User: The target is adenosylcobinamide kinase from Eubacteriales: MKFVTGGAWQGKKRWVLSAMEGIQSFADGRDSSYEEAESRQAVLAFHEYILRMVQEGREEDEIIGFTAGIIEKNPDVVIIMDEIGYGIVPQDAQERRYREAAGRTGQFLAARAEEVYRVVAGIGQRIK

The starting antibody Fv, numbered sequentially along each chain, is: VH: QITLKESGPTLVKPTQTLTLTCSFSGFSLSTAGAADGWIRQPPGKALEWLALIANDDTKYHTTSLKTRLTISKDTSKNQVVLTMTNMDPVDTATYYCARQDVDKDSEDQLKEIWGQGTTVTVSS VL: ELVLTQPPSVSAAPGQKVTISCSGSSSKVNLKLLSWYQQLPGTAPKLLIYDASNRQSGIPDRFSGSKSGTSATLGITGLQTGDEADYYCGTWLTDPVSLVFGGGTELTVL

Here is the predicted structure of the unmutated complex.
């Protein structure tokens, strides 16, 4: 699989559409079902799936299991995710839990990915 | 509506340091996802990219001028600043600042806005 | 190292179609991050096309972009006298990160 990361609004979707061929179907972590993430060519806003699962009270191991399941069912998937934890440490406990879950999931994705890209200002650079 | 305006000296002597400022109105530099750059155009010649700074403070510089260029943001003044050391007559050009952004709603559309440019002459 | 080559000039009559080419000097460049700019006389450049084929919002659909191999093409249909300008292609590279411009093409509308 391929992992595309970078700050919010850095043009990650735009870059994927331009730089990668054959990407025509997306799941969107903001409003797509969890099941859709297993069948689409790319997953937008994967950090929003993580946020939804944290808000539902799911444990980090369940979130990693979901992530692993996507990769197992679709080894060629492109996962697009914001860098979470950029800036000031949140005071709210749920926001801290989200930041921790997003950080751990990002590390898992980077370890499993064949290619990792970081997008800045619409410019993707390979970092793995 | 966002507008950009370049300002700085119009005449610089060889070896001096040039400082150019890009001032923004209608938008705050503290907003995530914006990237700002500098491009120059010598009289009658093609465009030449100089540098870019993203909202996360990532910076890129053209390789040939990397040791002479510094780009920075001053968010309190809503400005992007370019500094270029050791000016030479060949650096005589119109200097433009430009902003690129991604449409917040679609995340796949680019919008790019240029300033009007400022002409800098490096005297012999 | 990358050179983007454009014809120095092109011309056509009002209402006709013209194309402007942009050819890369290296087969390693795929031109996926290529842009087209219009520079009217005495003005700053204006983005027309980004990522080879996408129009910036507010650009008329008579401007179009495409790419094939190491070449990109700007197409302009229904030419107007107000389209007289210099046109530049430019592409991002990533090793190292840089933006490279073509030499420009002067369009004359006769």
């Amino acid at each position: 699989m391929k992992f595309v990361t970078g700050g919010a609004w850095q043009g990650k979707k735009r870059w994927v559409l331009s730089a990668m061929e054959g990407i025509q179907s997306f799941a969107d972590g903001r409003d797509s079902s969890y099941e859709e993430a297993e069948s689409r060519q790319a997953v937008l806003a994967f950090h929003e799936y993580i946020l939804r699962m944290v808000q539902e009270g799911r444990e980090e191991d369940e979130i990693i299991g979901f992530t692993a399941g996507i990769i197992e069912k679709n080894p060629d998937v492109v996962i697009i995710m914001d860098e979470i934890g950029y800036g000031i440490v949140p005071q709210d406990a749920q926001e801290r839990r989200y930041r921790e879950a997003a950080g751990r999931t990002g590390q898992f994705l980077a370890a499993r990915a064949e290619e990792v890209y970081r997008v800045v200002a619409g410019i993707g650079q390979r970092i793995k | 509506q966002i507008t950009l305006k370049e300002s700085g000296p119009t005449l610089v002597k060889p070896t001096q340091t040039l400082t150019l400022t890009c001032s923004f109105s209608g938008f705050s530099l503290s907003t995530a996802g914006a990237a700002d750059g500098w491009i120059r155009q010598p009289p009658g010649k093609a465009l030449e990219w100089l540098a870019l700074i993203a909202n996360d403070d990532t910076k890129y510089h053209t390789t040939s001028l990397k040791t002479r260029l510094t780009i920075s943001k001053d968010t309190s003044k809503n400005q992007v600043v370019l500094t270029m050391t050791n000016m030479d007559p060949v650096d005589t050009a119109t200097y433009y600042c430009a902003r690129q952004d991604v449409d917040k709603d679609s995340e796949d559309q680019l919008k790019e806005i240029w300033g009007q440019g400022t002409t800098v002459t490096v005297s012999s | 190292e990358l050179v983007l080559t454009q014809p120095p000039s092109v011309s056509a009559a009002p209402g006709q179609k013209v194309t402007i080419s942009c050819s890369g000097s290296s087969s390693k460049v795929n031109l996926k991050l290529l842009s087209w700019y219009q520079q009217l006389p005495g003005t700053a450049p204006k983005l027309l096309i980004y990522d080879a084929s996408n129009r910036q919002s507010g650009i008329p659909d008579r401007f179009s972009g495409s790419k094939s191999g190491t070449s990109a093409t700007l197409g302009i249909t229904g030419l107007q006298t107000g389209d007289e300008a210099d046109y530049y292609c430019g592409t991002w590279l990533t090793d190292p990160v840089s933006l490279v411009f073509g030499g420009g093409t002067e369009l004359t509308v006769l």

Reply: Every structure and outcome here is a computed prediction, with no laboratory measurement behind it.

User: What does heavy-chain T58L/L110Y with light-chain T94Q do?

Reply: This mutant ranks far lower than the starting design, which remains the template. Originally, heavy-chain T58 and L110 rest against target V120 and R14, respectively, and light-chain T94 makes a backbone hydrogen bond to target Q125. The mutant cannot be placed reliably, so its contacts offer no explanation.

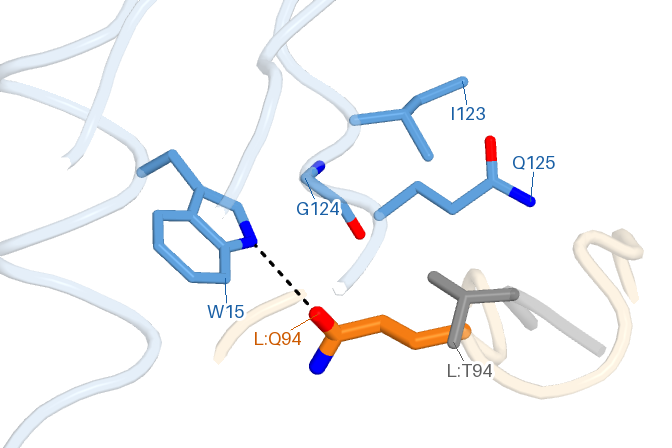
Light-chain T94Q beside target W15, I123, G124 and Q125, with the old side chain gray, the new one orange and target residues blue. The close-ups each come from a single predicted structure, whose polar contacts are dashed; a bond that most other predictions lack is treated as absent in the text.

User: And heavy-chain T58Q with light-chain V97I?

Reply: It comes out behind in the prediction. Heavy-chain Q58 gives up threonine's packing against target V120 and only grazes target R118, while light-chain I97 keeps valine's contacts with target I123 and Q125. The longer polar glutamine may suit the hydrophobic strand surface poorly, but neither substitution is tested alone.

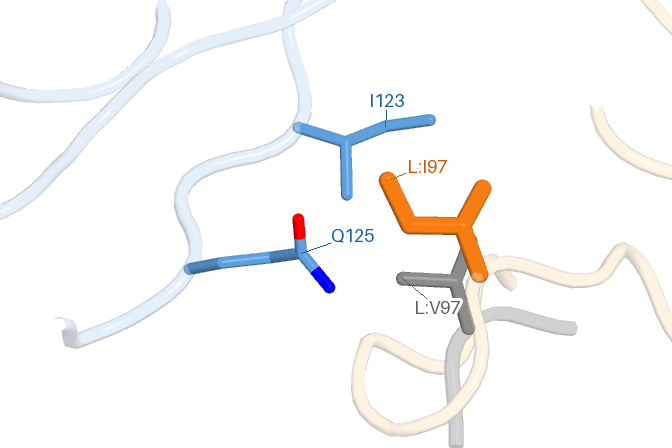
Light-chain V97I beside target I123 and Q125.

User: How about heavy-chain E107D/L110P with light-chain K32G?

Reply: It scores below the template. Shortening heavy-chain E107 loses its packing with target W9 and salt bridge to R30, and heavy-chain P110 leaves target R14. Light-chain G32 retains a backbone hydrogen bond to target S18 but has no side chain to cover S18 and A19. Salt bridges to target R118 and K13 also disappear, so the cost may be shared.

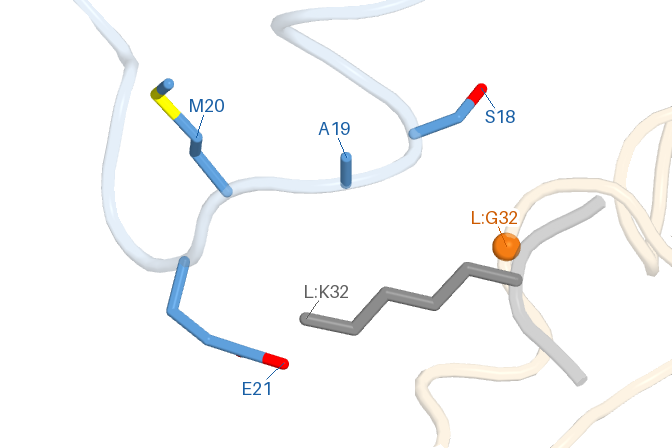
Light-chain K32G beside target S18 through E21.

User: What about heavy-chain D56M/T58F with light-chain Y50D?

Reply: The combination is predicted to be very damaging. Methionine cannot reproduce heavy-chain D56's salt bridge with target R118, and phenylalanine adds bulk where heavy-chain T58 meets target V120. Light-chain Y50, in the framework, only brushes target R14. Lost charge pairing and crowding are plausible causes, but no dependable pose emerges.

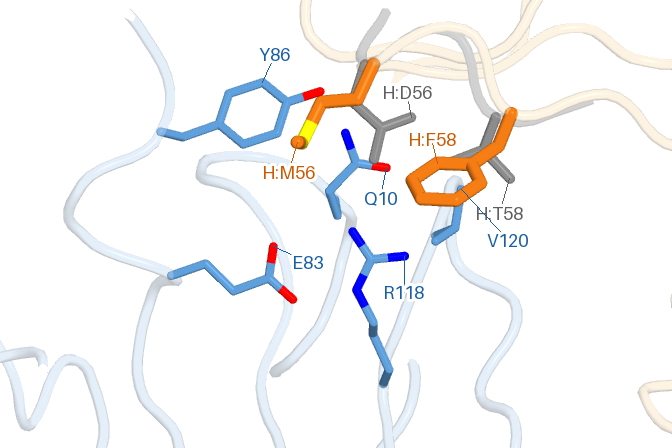
Heavy-chain D56M/T58F overlaid on the template's pose, near target R118 and V120.

User: What happens with heavy-chain A34V/Q100R?

Reply: It ranks higher and becomes the template. In CDR-H3, Q100 only skims target R14 and A121, whereas the longer R100 hydrogen-bonds to the backbone of target A121 and G122 and lies against I123. Heavy-chain V34 just reaches target A121.

The pose shifts, bringing heavy-chain L52 and A54 onto target I123 and V120 while losing the salt bridge to target K13. Arginine's hydrogen-bond donors plausibly suit this loop's backbone, though valine may contribute too.

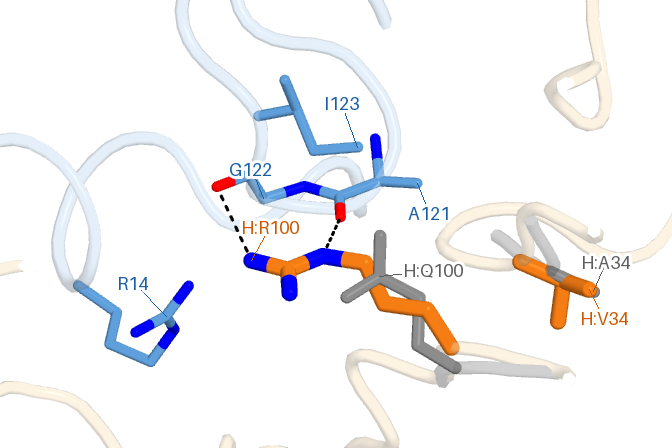
Heavy-chain A34V/Q100R near target R14 and A121 through I123, with the old binder overlaid on the new pose.

User: And heavy-chain T58L/R100H?

Reply: This falls far behind the new template, with no trustworthy pose. Leucine lacks the hydroxyl of heavy-chain T58, which now hydrogen-bonds to target R118. Histidine is probably too short to reproduce arginine's bonds to target A121 and G122. Either loss could matter.

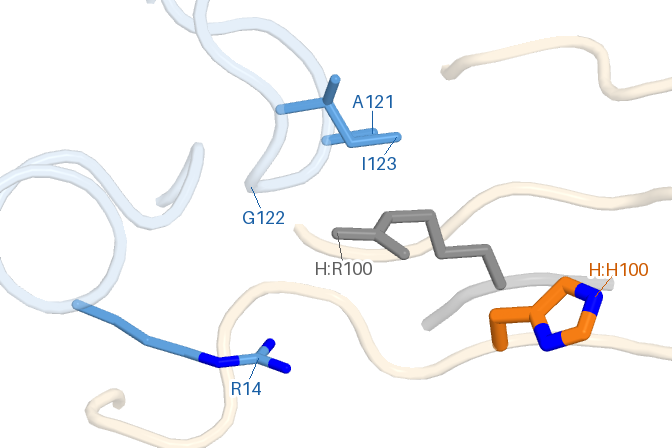
Heavy-chain R100H beside target R14 and A121 through I123.

User: How does heavy-chain G33R with light-chain L93R/D95S fare?

Reply: It scores far below the template. Heavy-chain R33 leans on target W9, which glycine scarcely reaches, while the light-chain positions lose faint contacts with target G124 and R126. The binder shifts, and heavy-chain L52 and A54 leave target I123 and V120, which may outweigh the gains.

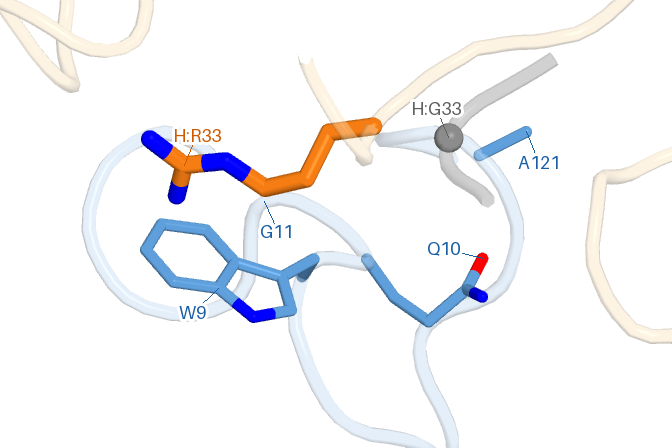
Heavy-chain G33R beside target W9, Q10, G11 and A121.

User: What about heavy-chain G33S/N55R?

Reply: It ranks far lower. Heavy-chain position 55 trades a hydrogen bond with target Q10 for packing against W9, which heavy-chain S33 only grazes. Again the pose moves and CDR-H2 loses contacts with target R118, V120 and I123, suggesting that its fit along these strands matters.

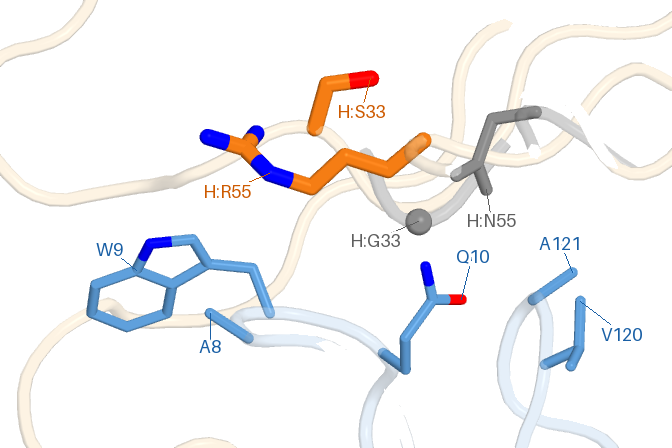
Heavy-chain G33S/N55R near target W9, Q10, V120 and A121.

User: And heavy-chain A54Y/R100Q with light-chain K32H?

Reply: The prediction puts it far behind, without a reliable placement. It removes the arginine that bonds to the target's A121 and G122 backbone, puts a large ring where alanine meets target V120, and replaces the lysine lying against target S18 and E21. Their effects cannot be separated.

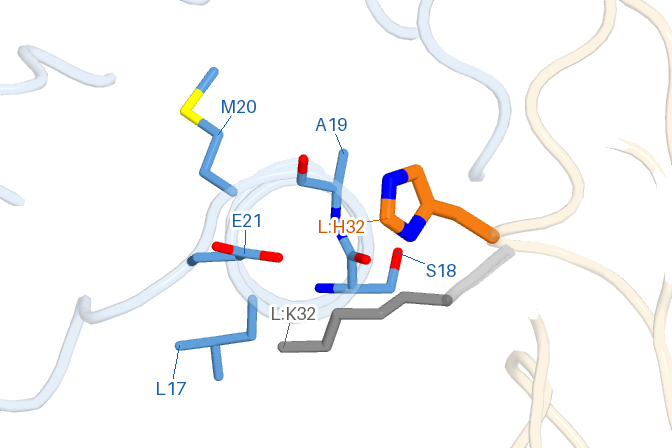
Light-chain K32H beside target L17 through E21.

User: What does heavy-chain G33Q do alone?

Reply: It is predicted to be very damaging. Glutamine turns glancing contacts into packing with target W9 and Q10 and a hydrogen bond to Q10, while heavy-chain R100 loses its bond to target G122. Added contacts evidently guarantee nothing, and these changes do not readily explain so large a drop.

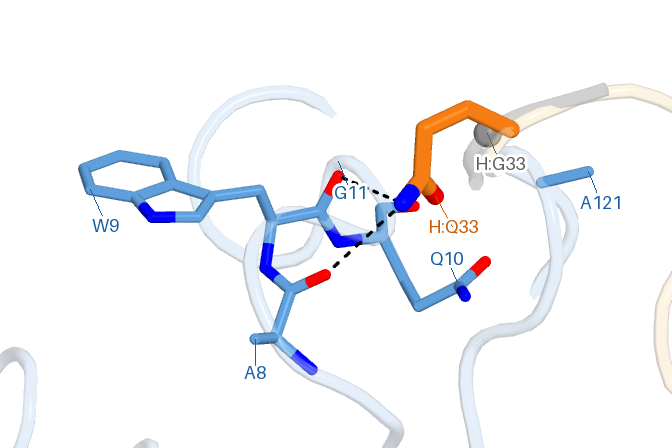
Heavy-chain G33Q beside target A8 through G11 and A121.

User: How about heavy-chain G33T/N55Y with light-chain L33V?

Reply: It ranks about level, and the template stays. Heavy-chain T33 settles against target W9, heavy-chain Y55 replaces a hydrogen bond to target Q10 with packing, and the smaller light-chain V33 loosens contact with target S18 and A19. Gains and losses may balance. The bond to target G122 disappears here too, so its loss alone is unlikely to explain the previous mutant.

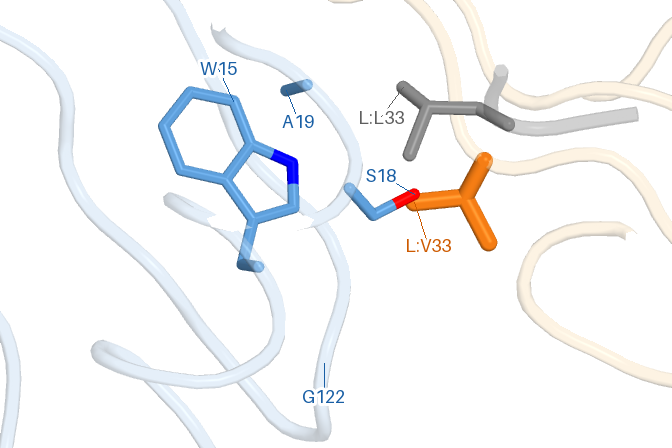
Light-chain L33V beside target W15, S18, A19 and G122.

User: And heavy-chain V102T?

Reply: This mutant scores far below the template. Valine sits against target A121, whereas the similarly sized threonine only skims that area. Heavy-chain L52 and A54 also lose their strand packing. Swapping a methyl for a hydroxyl probably disturbs a nonpolar contact that helps seat the binder.

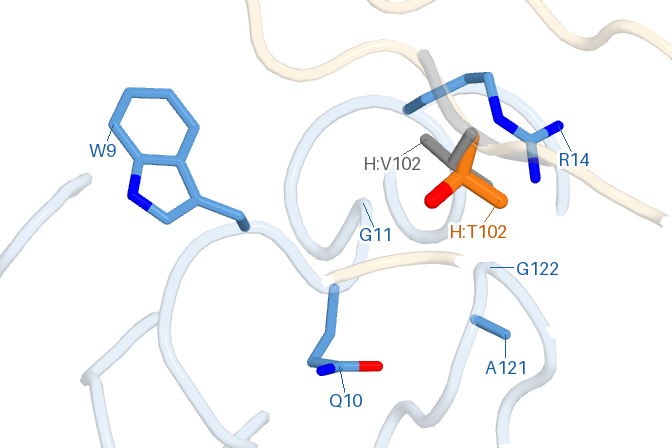
Heavy-chain V102T among target W9 through G11, R14, A121 and G122.

User: What about light-chain T94A?

Reply: It is predicted to be tolerated, ranking about the same, and is not carried forward. Packing moves from target G124 to Y117 and Q125, while the backbone-to-backbone hydrogen bond with target R126 persists. That bond needs no particular side chain, which may explain the tolerance.

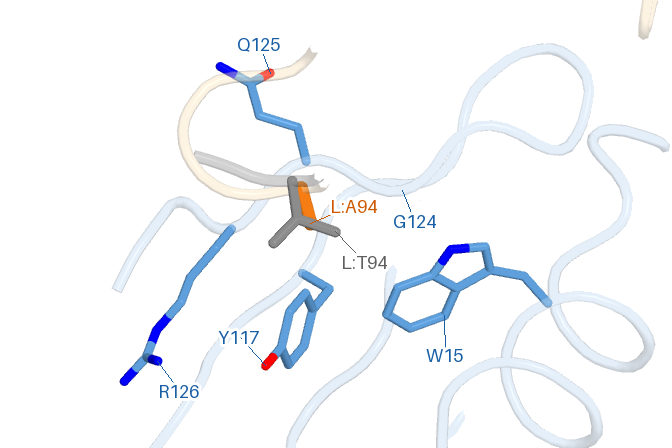
Light-chain T94A near target Y117 and G124 through R126.

User: How does heavy-chain Y60F fare?

Reply: It comes out ahead and becomes the template. Removing the hydroxyl ends a hydrogen bond to target Q125, but the ring stays against Q125 and now also meets target V120, which heavy-chain T58 releases. A purely nonpolar ring seems to suit this strand surface better.

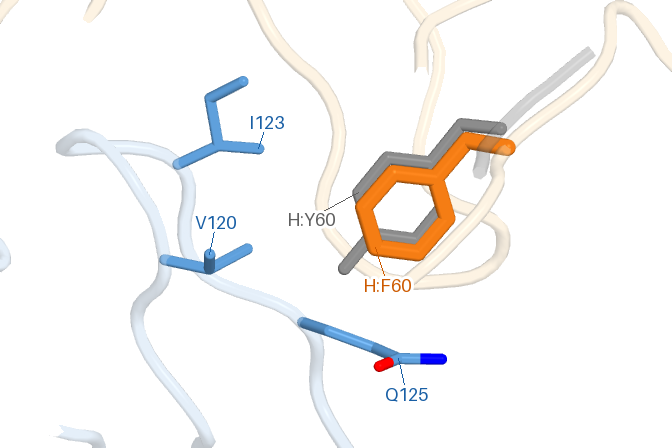
Heavy-chain Y60F beside target V120, I123 and Q125.

User: And heavy-chain G33T with light-chain D51Y?

Reply: The ranking is essentially unchanged, so neither is kept. Heavy-chain T33 again meets target W9. Light-chain Y51 gives up aspartate's salt bridge to target R14, instead lying along helix residues R14, W15 and S18 and hydrogen-bonding to the target's G122 backbone. Broader packing may compensate for the lost charge pair.

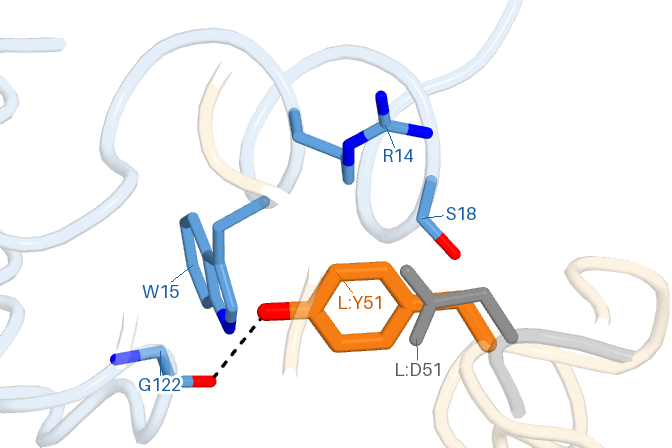
Light-chain D51Y beside target R14, W15, S18 and G122.

User: What about heavy-chain D36V/K111S with light-chain S98E?

Reply: It scores above the template and replaces it. None of these positions makes lasting target contact before or after. Elsewhere, heavy-chain A32 and T58 gain packing with target W9 and V120, and heavy-chain R100 no longer sits close to the like-charged target R14. Indirect loop adjustment is plausible, but no single substitution can take credit.

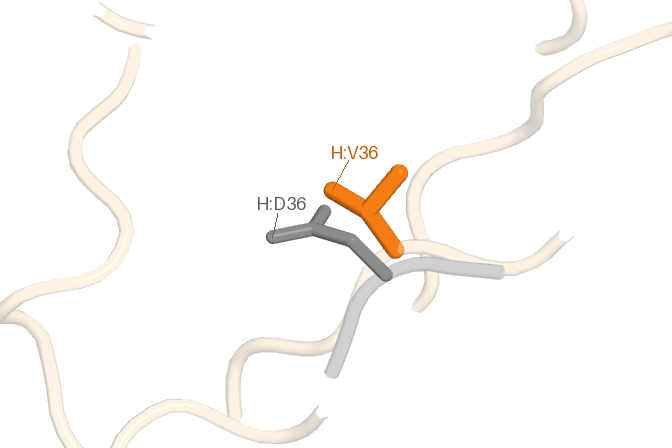
Heavy-chain D36V, with no target residue near enough to draw.

User: Which design is best overall?

Reply: The one carrying heavy-chain A34V/D36V/Y60F/Q100R/K111S and light-chain S98E, which ranks far above the start with a confidently predicted interface: VH: QITLKESGPTLVKPTQTLTLTCSFSGFSLSTAGVAVGWIRQPPGKALEWLALIANDDTKFHTTSLKTRLTISKDTSKNQVVLTMTNMDPVDTATYYCARRDVDKDSEDQLSEIWGQGTTVTVSS VL: ELVLTQPPSVSAAPGQKVTISCSGSSSKVNLKLLSWYQQLPGTAPKLLIYDASNRQSGIPDRFSGSKSGTSATLGITGLQTGDEADYYCGTWLTDPVELVFGGGTELTVL

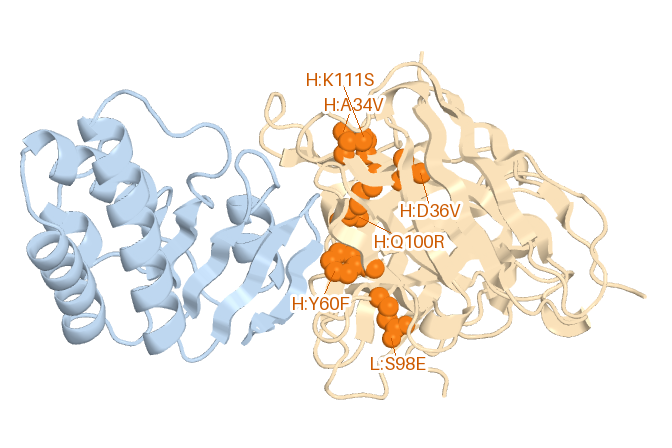
The final complex, with the target pale blue, the binder pale orange and side chains differing from the start as orange spheres.

User: What does this target want from a binder?

Reply: The predictions favor nonpolar packing along target V120 through Q125, supplied by heavy-chain L52, F60 and V102 and light-chain W92 and V97. Single substitutions give the clearest preferences: phenylalanine over tyrosine at heavy-chain 60, and valine over threonine at heavy-chain 102.

Around that core, they favor heavy-chain R100 reaching the backbone of target A121 and G122, with acidic heavy-chain D56 and small, polar T58 facing target R118, although this evidence comes from combined substitutions. Light-chain K32, L33 and D51 cover the target helix around S18. Light-chain 94 accepts alanine, and light-chain 51 accepts tyrosine in the combination tried.

They argue against glutamine at heavy-chain 33, where glycine is retained and threonine is tolerated in combinations. Larger residues at heavy-chain 58 appear only in lower-ranked mutants, and extra contact with target W9 seems a poor trade when the binder shifts and CDR-H2 loses its packing on target I123.